# Nanobody mutations against an RNA 2',3'-cyclic phosphodiesterase

The target is RNA 2',3'-cyclic phosphodiesterase from Candidatus Azambacteria.

Target sequence: MYMTKRLFVSIALPIEWQDVLMNYCEQFPLKDVRWTSKENIHITACFLGDAEEERTGEIKEKLKELCVRTAPFSLAFEKISFAPPGMQARMVWAVFEESNAYRRLVEEMQKELQSFLAVEPHKEIIPHATLARFKNPALAQEIDITKTQCALSAFDVRSVELMESRLDPAGVRYEKLETFPLSAYA

Starting nanobody (numbered sequentially, like the target): DVQLVESGGGSVQAGGSLRLSCAASGRTSGFYSMAWFRQAPGKEREFVVAIGWTSGRASYADSVKGRFTISVDNAKDTVYLQMNSLKPEDTAVYYCAAIIYPDHRREDADYWGLGTQVTVSS

Backbone model:
């Protein structure tokens, strides 16, 4: 018998951004949405899926090796928008500006962790944090969620976190397993 | 837009086999993966299996490993679920799902089919 953990690698947002993002969204009549709890708001850098518990150590070693050779970088907030882009909307995202550093980190992470991926790496790399999910796409047609501006600027990404996702009766819960500093110097 | 249509459900005696199909239409080139979920009466919807849209790599729930096999035919934009050694516990409505933006949660997907009934009698 073996145990598995549902794993992902995340980038945390500044803690003060949690309230700013939720307060921005409160000004819109968003009905029948499932909100991400403030403490769970994050950017997913890599989704690993179900991993055998005894292989978690290999994942941590590869993340450590990658992160010690990655310099910290900045992500600039762009906008709140309905998502996914170019498709029928089912989410609300905090979207960040394109970043070559973020793209390289994600691509390297996918390559180094390829043997642990449950499914294929995602081809489109858009830095974002999911704020809400909903079932009725008419919401995105009736509300212009970009109507006003969210006053956020940029933050430094100085670490990534290996996270476990657990489903409780009360909803999804994320547990931090380890933090990996980005410790290379540019 | 994306539409998913399941077929192949039905009734079978325990130990039997069924093959489900899920035909996808619309903008399928952006798919990350497809999955099957199931929901028995009075229970929460549960994950059964996922398959990478391009890679064909599959991940199975423990309860179906060794009995169920998923495959993808990208020429037909269709996913198949071969269900062997069926048990009464496999009785459920089976839903096809498409994932564009993977979520570390198992219970959600970007598109859902309407479901097909599978009944396994003892």
């Amino acid at each position: 018998m073996y145990m598995t953990k549902r794993l992902f690698v995340s980038i945390a947002l500044p803690i003060e951004w949690q309230d700013v993002l939720m307060n921005y969204c409160e000004q819109f009549p968003l009905k029948d949405v499932r909100w991400t709890s403030k403490e769970n708001i994050h950017i997913t850098a890599c989704f690993l899926g179900d991993a055998e518990e005894e292989r978690t150590g290999e994942i941590k070693e590869k993340l450590k090796e990658l992160c010690v050779r990655t310099a910290p970088f900045s992500l600039a907030f762009e906008k709140i928008s309905f998502a996914p882009p170019g498709m029928q909307a089912r989410m609300v995202w905090a979207v960040f500006e394109e970043s070559n550093a973020y793209r390289r980190l994600v691509e390297e992470m996918q390559k180094e962790l390829q043997s642990f991926l449950a499914v294929e790496p995602h081809k489109e790399i858009i830095p974002h944090a999911t704020l809400a999910r909903f079932k009725n796409p008419a919401l995105a047609q009736e509300i212009d969620i970009t109507k006003t501006q969210c006053a956020l600027s940029a933050f430094d990404v100085r670490s990534v976190e290996l996270m476990e996702s657990r489903l409780d009766p009360a909803g999804v819960r994320y547990e931090k397993l380890e933090t990996f500093p980005l410790s290379a110097y540019a | 837009d994306v539409q998913l249509v399941e077929s192949g459900g039905g009734s079978v005696q325990a130990g039997g086999s069924l093959r489900l199909s899920c035909a996808a239409s619309g903008r399928t080139s952006g798919f990350y993966s497809m999955a099957w979920f199931r929901q028995a009466p009075g229970k929460e919807r549960e994950f059964v299996v996922a398959i990478g849209w391009t890679s064909g790599r599959a991940s199975y729930a423990d309860s179906v490993k060794g009995r169920f096999t998923i495959s993808v035919d990208n020429a037909k934009d269709t996913v198949y679920l071969q269900m062997n050694s069926l048990k009464p516990e496999d009785t459920a409505v089976y839903y096809c799902a498409a994932i564009i933006y993977p979520d570390h949660r198992r219970e959600d997907a970007d598109y859902w089919g309407l479901g097909t009934q599978v009944t396994v009698s003892s």

All structures and binding effects described here are computed, and none has been measured.

## Design 1

G30L/I100V/R106Y is expected to help. In CDR3, R106 forms a salt bridge with target D50 but sits close to the like charge of target R6. Tyrosine trades both for packing against R6 and target F47, while binder E107 gains a salt bridge to R6. In CDR1, L30 reaches target M87, where glycine made no steady contact. V100 keeps isoleucine's contact with M87 but loses a backbone hydrogen bond to target H122.

Less repulsion and more nonpolar contact plausibly explain the gain, though no single mutation can be credited. This becomes the reference.

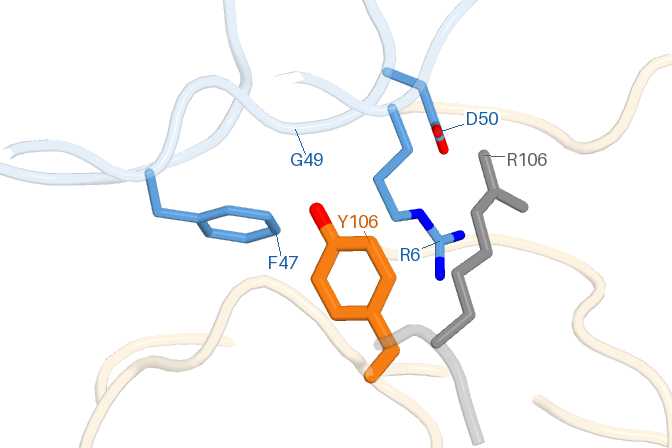
R106Y beside target R6, F47, G49 and D50, with the old side chain gray, the new one orange and target residues blue. Each close-up shows one of several predicted models, with close polar atoms joined by dashes; only those that persist from model to model count as bonds in the text.

## Design 2

With Y32F/R57Y, predicted affinity stays about the same. F32 in CDR1 loses tyrosine's hydrogen bond to the target E120 backbone and its contact with V119, but picks up F47 and P121. Y57 in CDR2 still touches target A118, without arginine's hydrogen bonds to the Q114 and L117 backbones. New contacts may offset the lost bonds. The reference is unchanged.

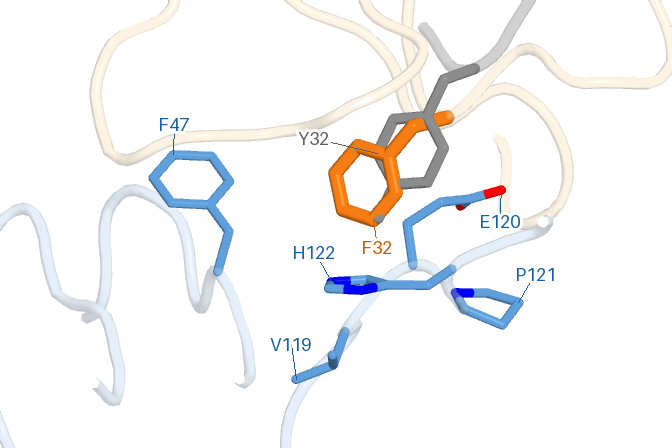
Y32F with target F47, V119, E120, P121 and H122.

## Design 3

Predicted affinity rises with M34L/H104Y. H104 in CDR3 lies among target F8, H42, T44, F47 and Y174, hydrogen bonding to H42. Tyrosine gives up H42 and T44, keeps the three aromatic neighbors, and adds V172 and a backbone hydrogen bond to target R6. Binder R27 also gains a salt bridge to target E124.

A larger ring may suit this aromatic pocket. Position 34 in CDR1 has no steady target contact with either residue, but an indirect effect is possible. Both mutations enter the reference.

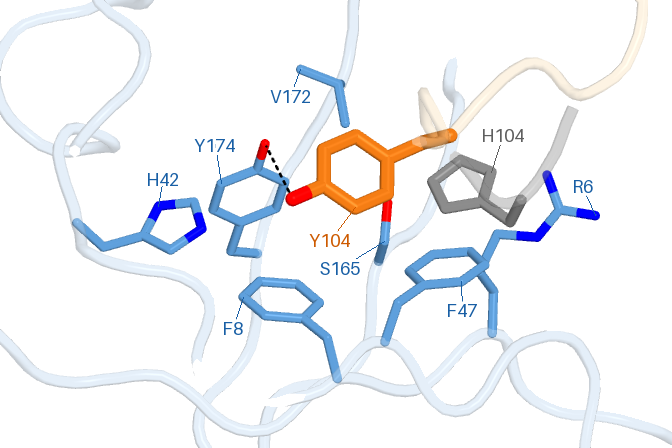
H104Y with target R6, F8, H42, F47, S165, V172 and Y174, the old binder laid onto the new pose.

## Design 4

V100T/Y111G is expected to hurt badly, and no reliable binding arrangement emerges. In the reference, V100 rests against target P84 and M87, while Y111, at the end of CDR3, covers M87, Q88 and R90 and hydrogen bonds to the Q88 backbone. Threonine adds polarity and glycine removes the ring, so both could weaken the grip on this target loop. Neither is kept.

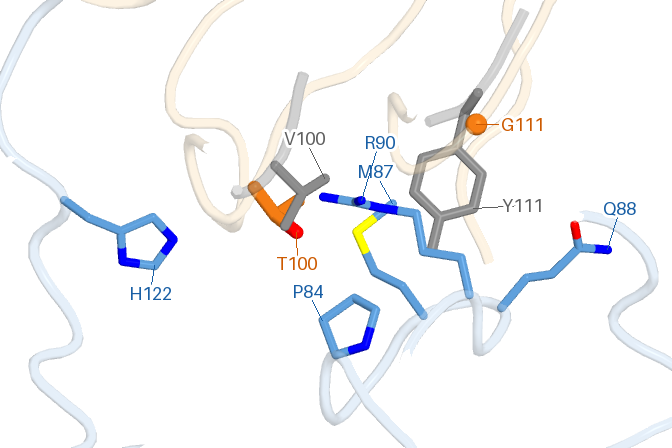
V100T/Y111G with target P84, M87, Q88, R90 and H122.

## Design 5

Predicted affinity falls sharply for F31L/Y101F/D110W, and the binder shifts. F31 in CDR1 only grazes target M87 and H122, whereas L31 makes a backbone hydrogen bond to K123. F101 in CDR3 stays against target M91, W93 and H128 but loses a backbone hydrogen bond to R133. W110 lies against target P84, M87 and R90, giving up aspartate's salt bridge to R133 and backbone bond to R90.

The added bulk apparently fails to replace these polar anchors. The reference stands.

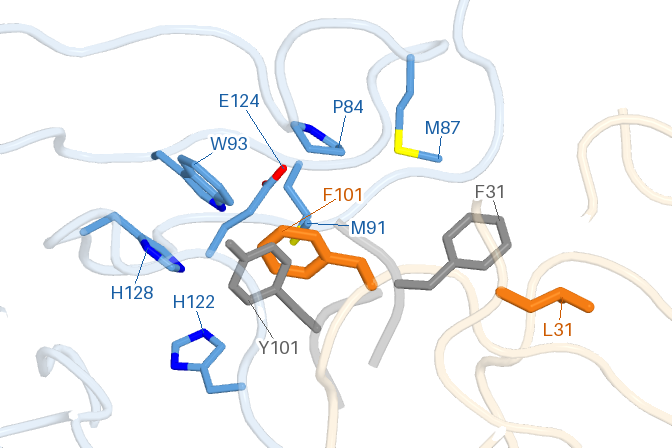
Y101F and F31L with target P84, M87, M91, W93, H122, E124 and H128.

## Design 6

R27N/R105Y/Y111M brings a large drop in predicted affinity, with no dependable placement of the binder. Losing R27 in CDR1 means losing the charge that pairs with target E124, and methionine cannot supply the ring of Y111. Replacing R105 in CDR3 removes a positive charge near target R34, but any benefit is hidden in this combination. The design is dropped.

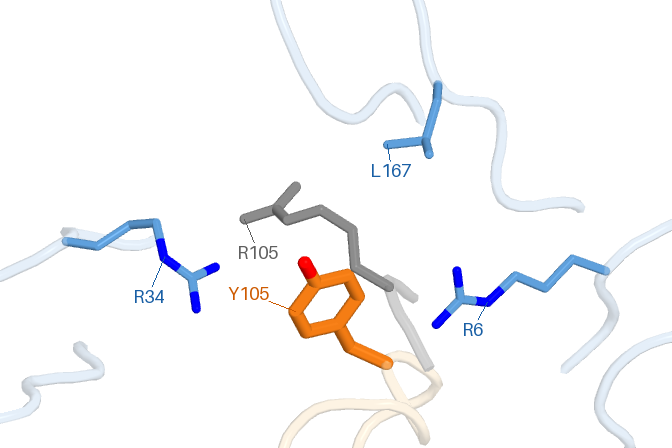
R105Y with target R6, R34 and L167.

## Design 7

D103L/R105T/Y111F is expected to hurt considerably. Leucine at CDR3 position 103 still touches target R133 but cannot make aspartate's salt bridge to R34. T105 only brushes target R6. F111 retains target M87 and Q88, losing R90 and the hydrogen bond to the Q88 backbone. The missing polar interactions probably outweigh any relief from removing the charge at 105, and the reference stays.

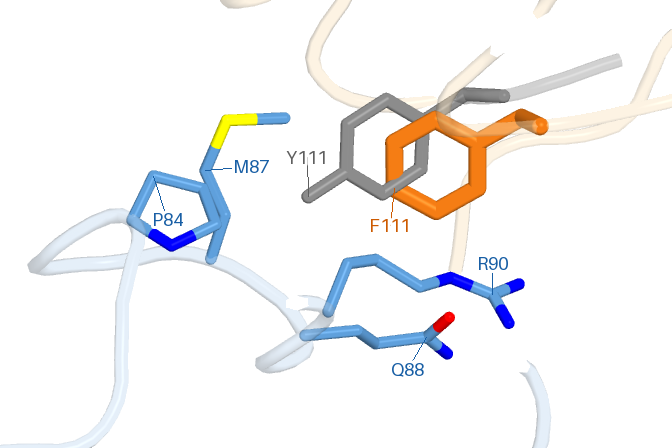
Y111F with target P84, M87, Q88 and R90.

## Design 8

For P102L/Y106F, predicted affinity falls steeply and the complex cannot be modelled with confidence. P102 sits against target F47, with a backbone hydrogen bond to R133, while Y106 only skims target R6 in this reference. Losing proline's backbone constraint could disturb CDR3, although the missing hydroxyl at 106 may also matter. Both are discarded.

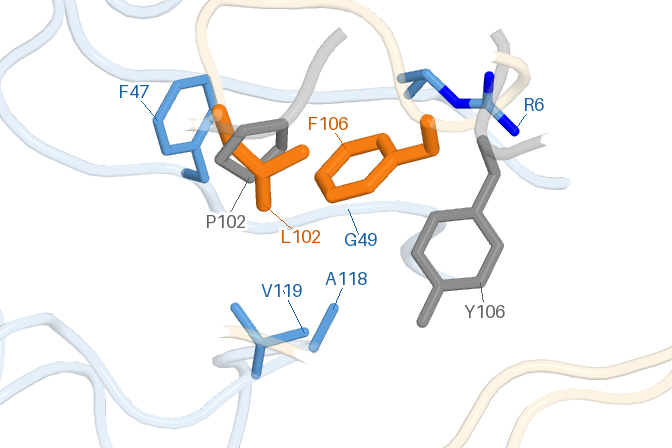
P102L/Y106F with target R6, F47, G49, A118 and V119.

## Design 9

A large loss of predicted affinity follows R27A/G52R/D103E, leaving the binder's position uncertain. Alanine removes the side chain that reaches target P85, G86 and E124. Arginine adds bulk in CDR2, where G52 lies just within reach of target E120. Glutamate lengthens the acid paired with target R34. Any of these could be responsible, and none is kept.

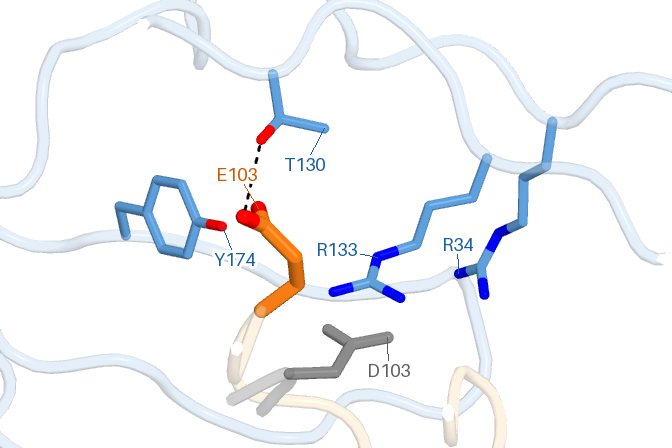
D103E with target R34, T130, R133 and Y174.

## Design 10

S29Y/P102M is expected to hurt a great deal. S29 in CDR1 hydrogen bonds to target E124, whereas tyrosine finds no steady partner. M102 keeps target F47, but its backbone bond goes to H122 instead of R133. The binder shifts, and its D1, V2 and R27 lose contacts with target Q88, M87 and G86. Proline may matter for loop shape as well as contact. The reference holds.

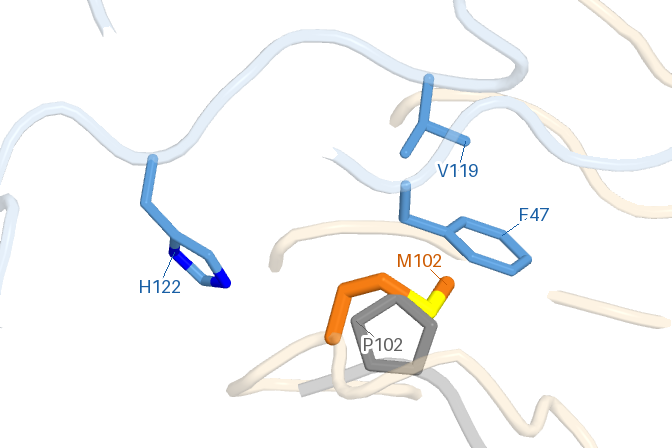
P102M with target F47, V119 and H122.

## Design 11

Predicted affinity drops far below the reference with F31I/G52N/D110T, which yields no trustworthy complex. F31 and G52 have only marginal target contacts, so their replacements might act through loop shape. Threonine cannot reproduce the salt bridge from D110 to target R133, a loss shared with design 5. This design is set aside.

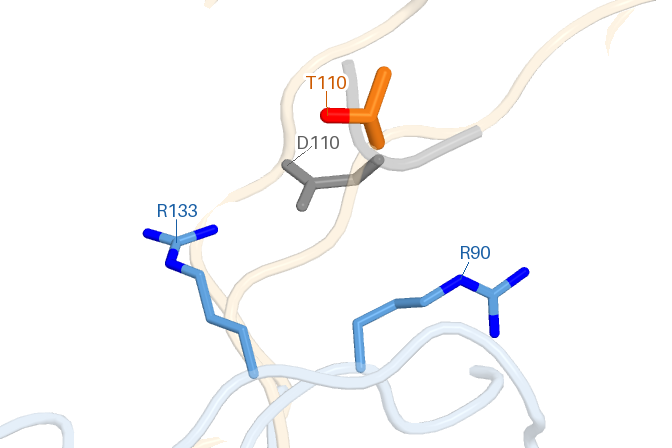
D110T with target R90 and R133, the variant laid onto the earlier design's pose.

## Design 12

S29E/D103N lowers predicted affinity greatly. E29 loses the hydrogen bond to target E124 and makes only slight contact with K123. N103 is about the size of aspartate but neutral: the salt bridge to target R34 disappears, leaving faint contact with F47 and R133. Binder Y101 also loses its backbone bond to R133. Charge at 103 may matter, though S29E confounds the comparison. Neither is carried forward.

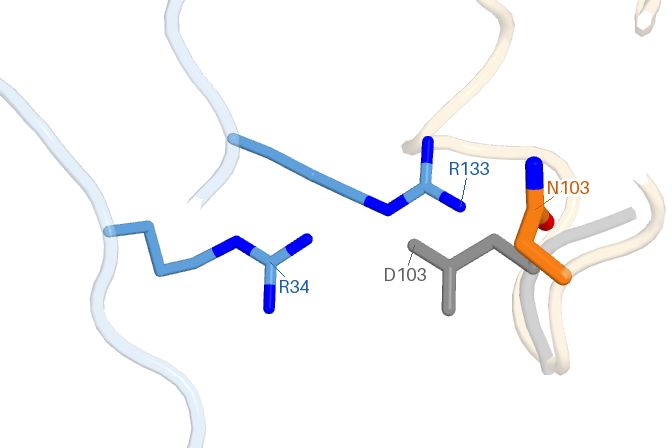
D103N with target R34 and R133.

## Design 13

D103E/Y111N is also expected to hurt substantially. E103 forms a salt bridge with target R133 instead of R34, plus a backbone hydrogen bond to R6. N111 touches target M87 and Q88 but loses R90 and the Q88 backbone bond. Binder Y101 leaves target M91. Keeping an acid at 103 is therefore not enough in this pair, perhaps because of its length or the lost tyrosine. The reference remains.

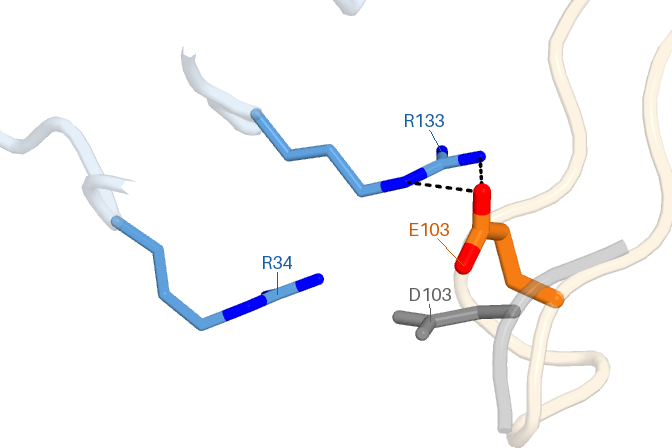
D103E with target R34 and R133.

## Design 14

With L30Y/R105G, predicted affinity rises sharply. Y30 lies against target K123, replacing leucine's contacts with P85, M87 and E124. G105 removes the positive charge near target R34 and only grazes R6 and F47. Binder Y32 regains its hydrogen bond to the target E120 backbone, and R27 bonds to the G86 backbone while losing its E124 salt bridge.

Glycine may both relieve repulsion and give CDR3 freedom to settle, but its share cannot be separated from that of Y30. This is the new reference.

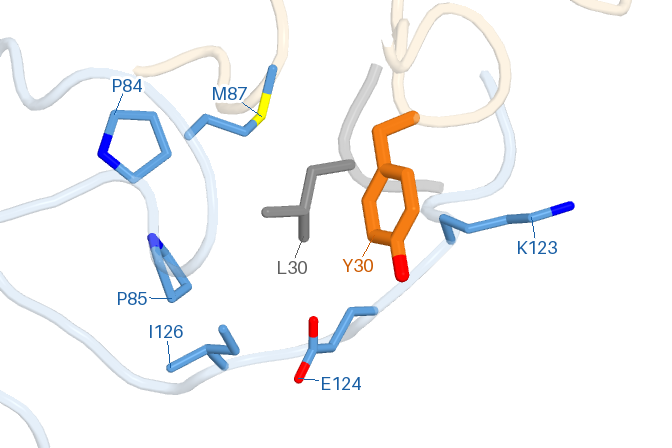
L30Y with target P84, P85, M87, K123, E124 and I126.

## Design 15

V100W/G105F is expected to hurt severely, and no credible binding geometry appears. V100 fits against target M87, and G105 lies close to target R6 and F47. Large rings at these positions could crowd the interface or distort CDR3. Both are rejected.

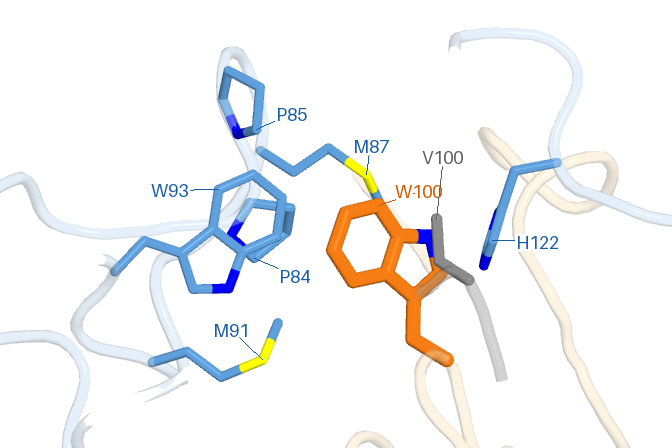
V100W with target P84, P85, M87, M91, W93 and H122.

## Design 16

Predicted affinity falls a long way with Y101D/Y106D. Y101 nestles among target P84, W93, I126 and H128. Aspartate instead touches M91, hydrogen bonds to T130 and forms a salt bridge with R133. D106 has no steady contact, giving up tyrosine's packing against target R6 and F47. Even beside target arginines, new acids seem a poor exchange for these rings. The reference is retained.

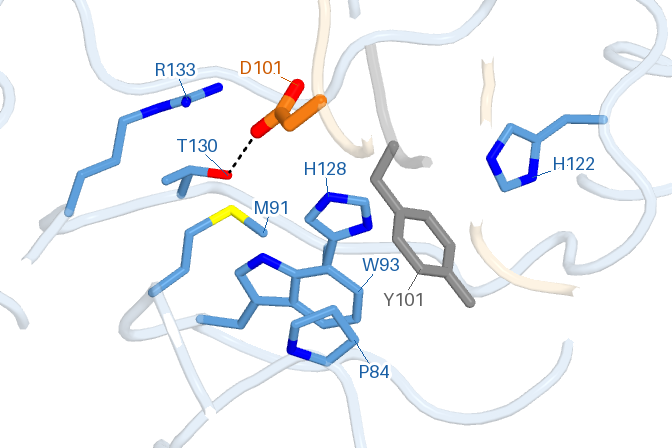
Y101D with target P84, M91, W93, H122, H128, T130 and R133.

## Design 17

Y30G/G105R causes a large fall in predicted affinity, with no convincing bound arrangement. Both positions return to their starting residues, removing the ring against target K123 and restoring a positive charge near target R6 and R34. The result supports the Y30/G105 pair without showing which matters more. The reversions are not kept.

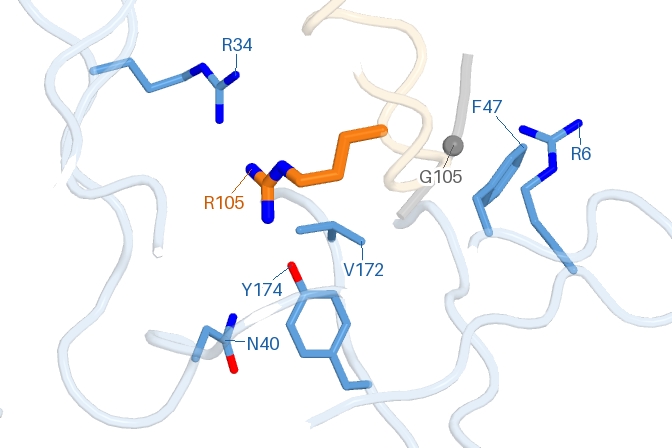
G105R with target R6, R34, N40, F47, V172 and Y174, the variant laid onto the earlier design's pose.

## What the predictions favor

Design 14 is the best overall, carrying G30Y/M34L/I100V/H104Y/R105G/R106Y. Its predicted affinity is far above that of the start, and its interface is modelled with confidence.

Final sequence: DVQLVESGGGSVQAGGSLRLSCAASGRTSYFYSLAWFRQAPGKEREFVVAIGWTSGRASYADSVKGRFTISVDNAKDTVYLQMNSLKPEDTAVYYCAAIVYPDYGYEDADYWGLGTQVTVSS

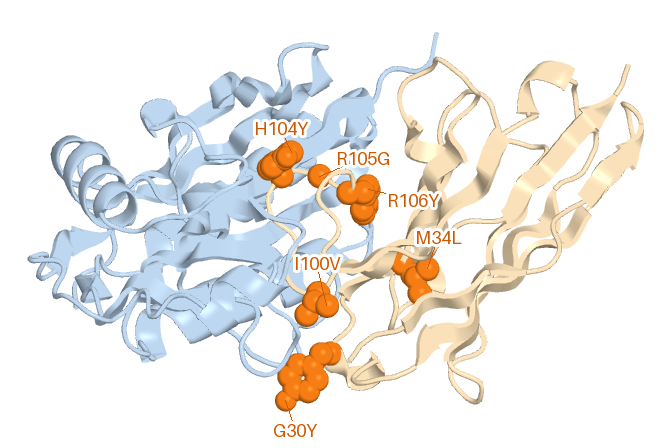
The whole final complex, with the target pale blue, the binder pale orange and side chains that differ from the start as orange spheres.

Every design changes several residues, so these preferences are inferences from combinations. CDR3 carries most of the interface, and the predictions favor tyrosines at four sites: Y101 against target P84, W93, I126 and H128; Y104 against F8, V172 and Y174; Y106 against R6 and F47; and Y111 against M87 and R90. Compact V100 beside target M87 and rigid P102 beside F47 complete this packing.

The target's arginines favor well-placed acids. Binder D103, D108 and D110 pair with target R133, D108 also with R34, and E107 with R6. Glycine is the preferred residue among those tried at 105.

Around CDR3, the predictions favor R27 at target G86 and M87, Y30 against target K123, and Y32, T54 and S55 hydrogen bonding to target E120. Positions 32 and 57 tolerate Y32F/R57Y.

They disfavor positive charge at 105 and 106, large rings at 100 and 105, and acids in place of the tyrosines at 101 and 106. Every design that replaces P102, D103, D110 or Y111, even conservatively, is predicted to bind much more weakly.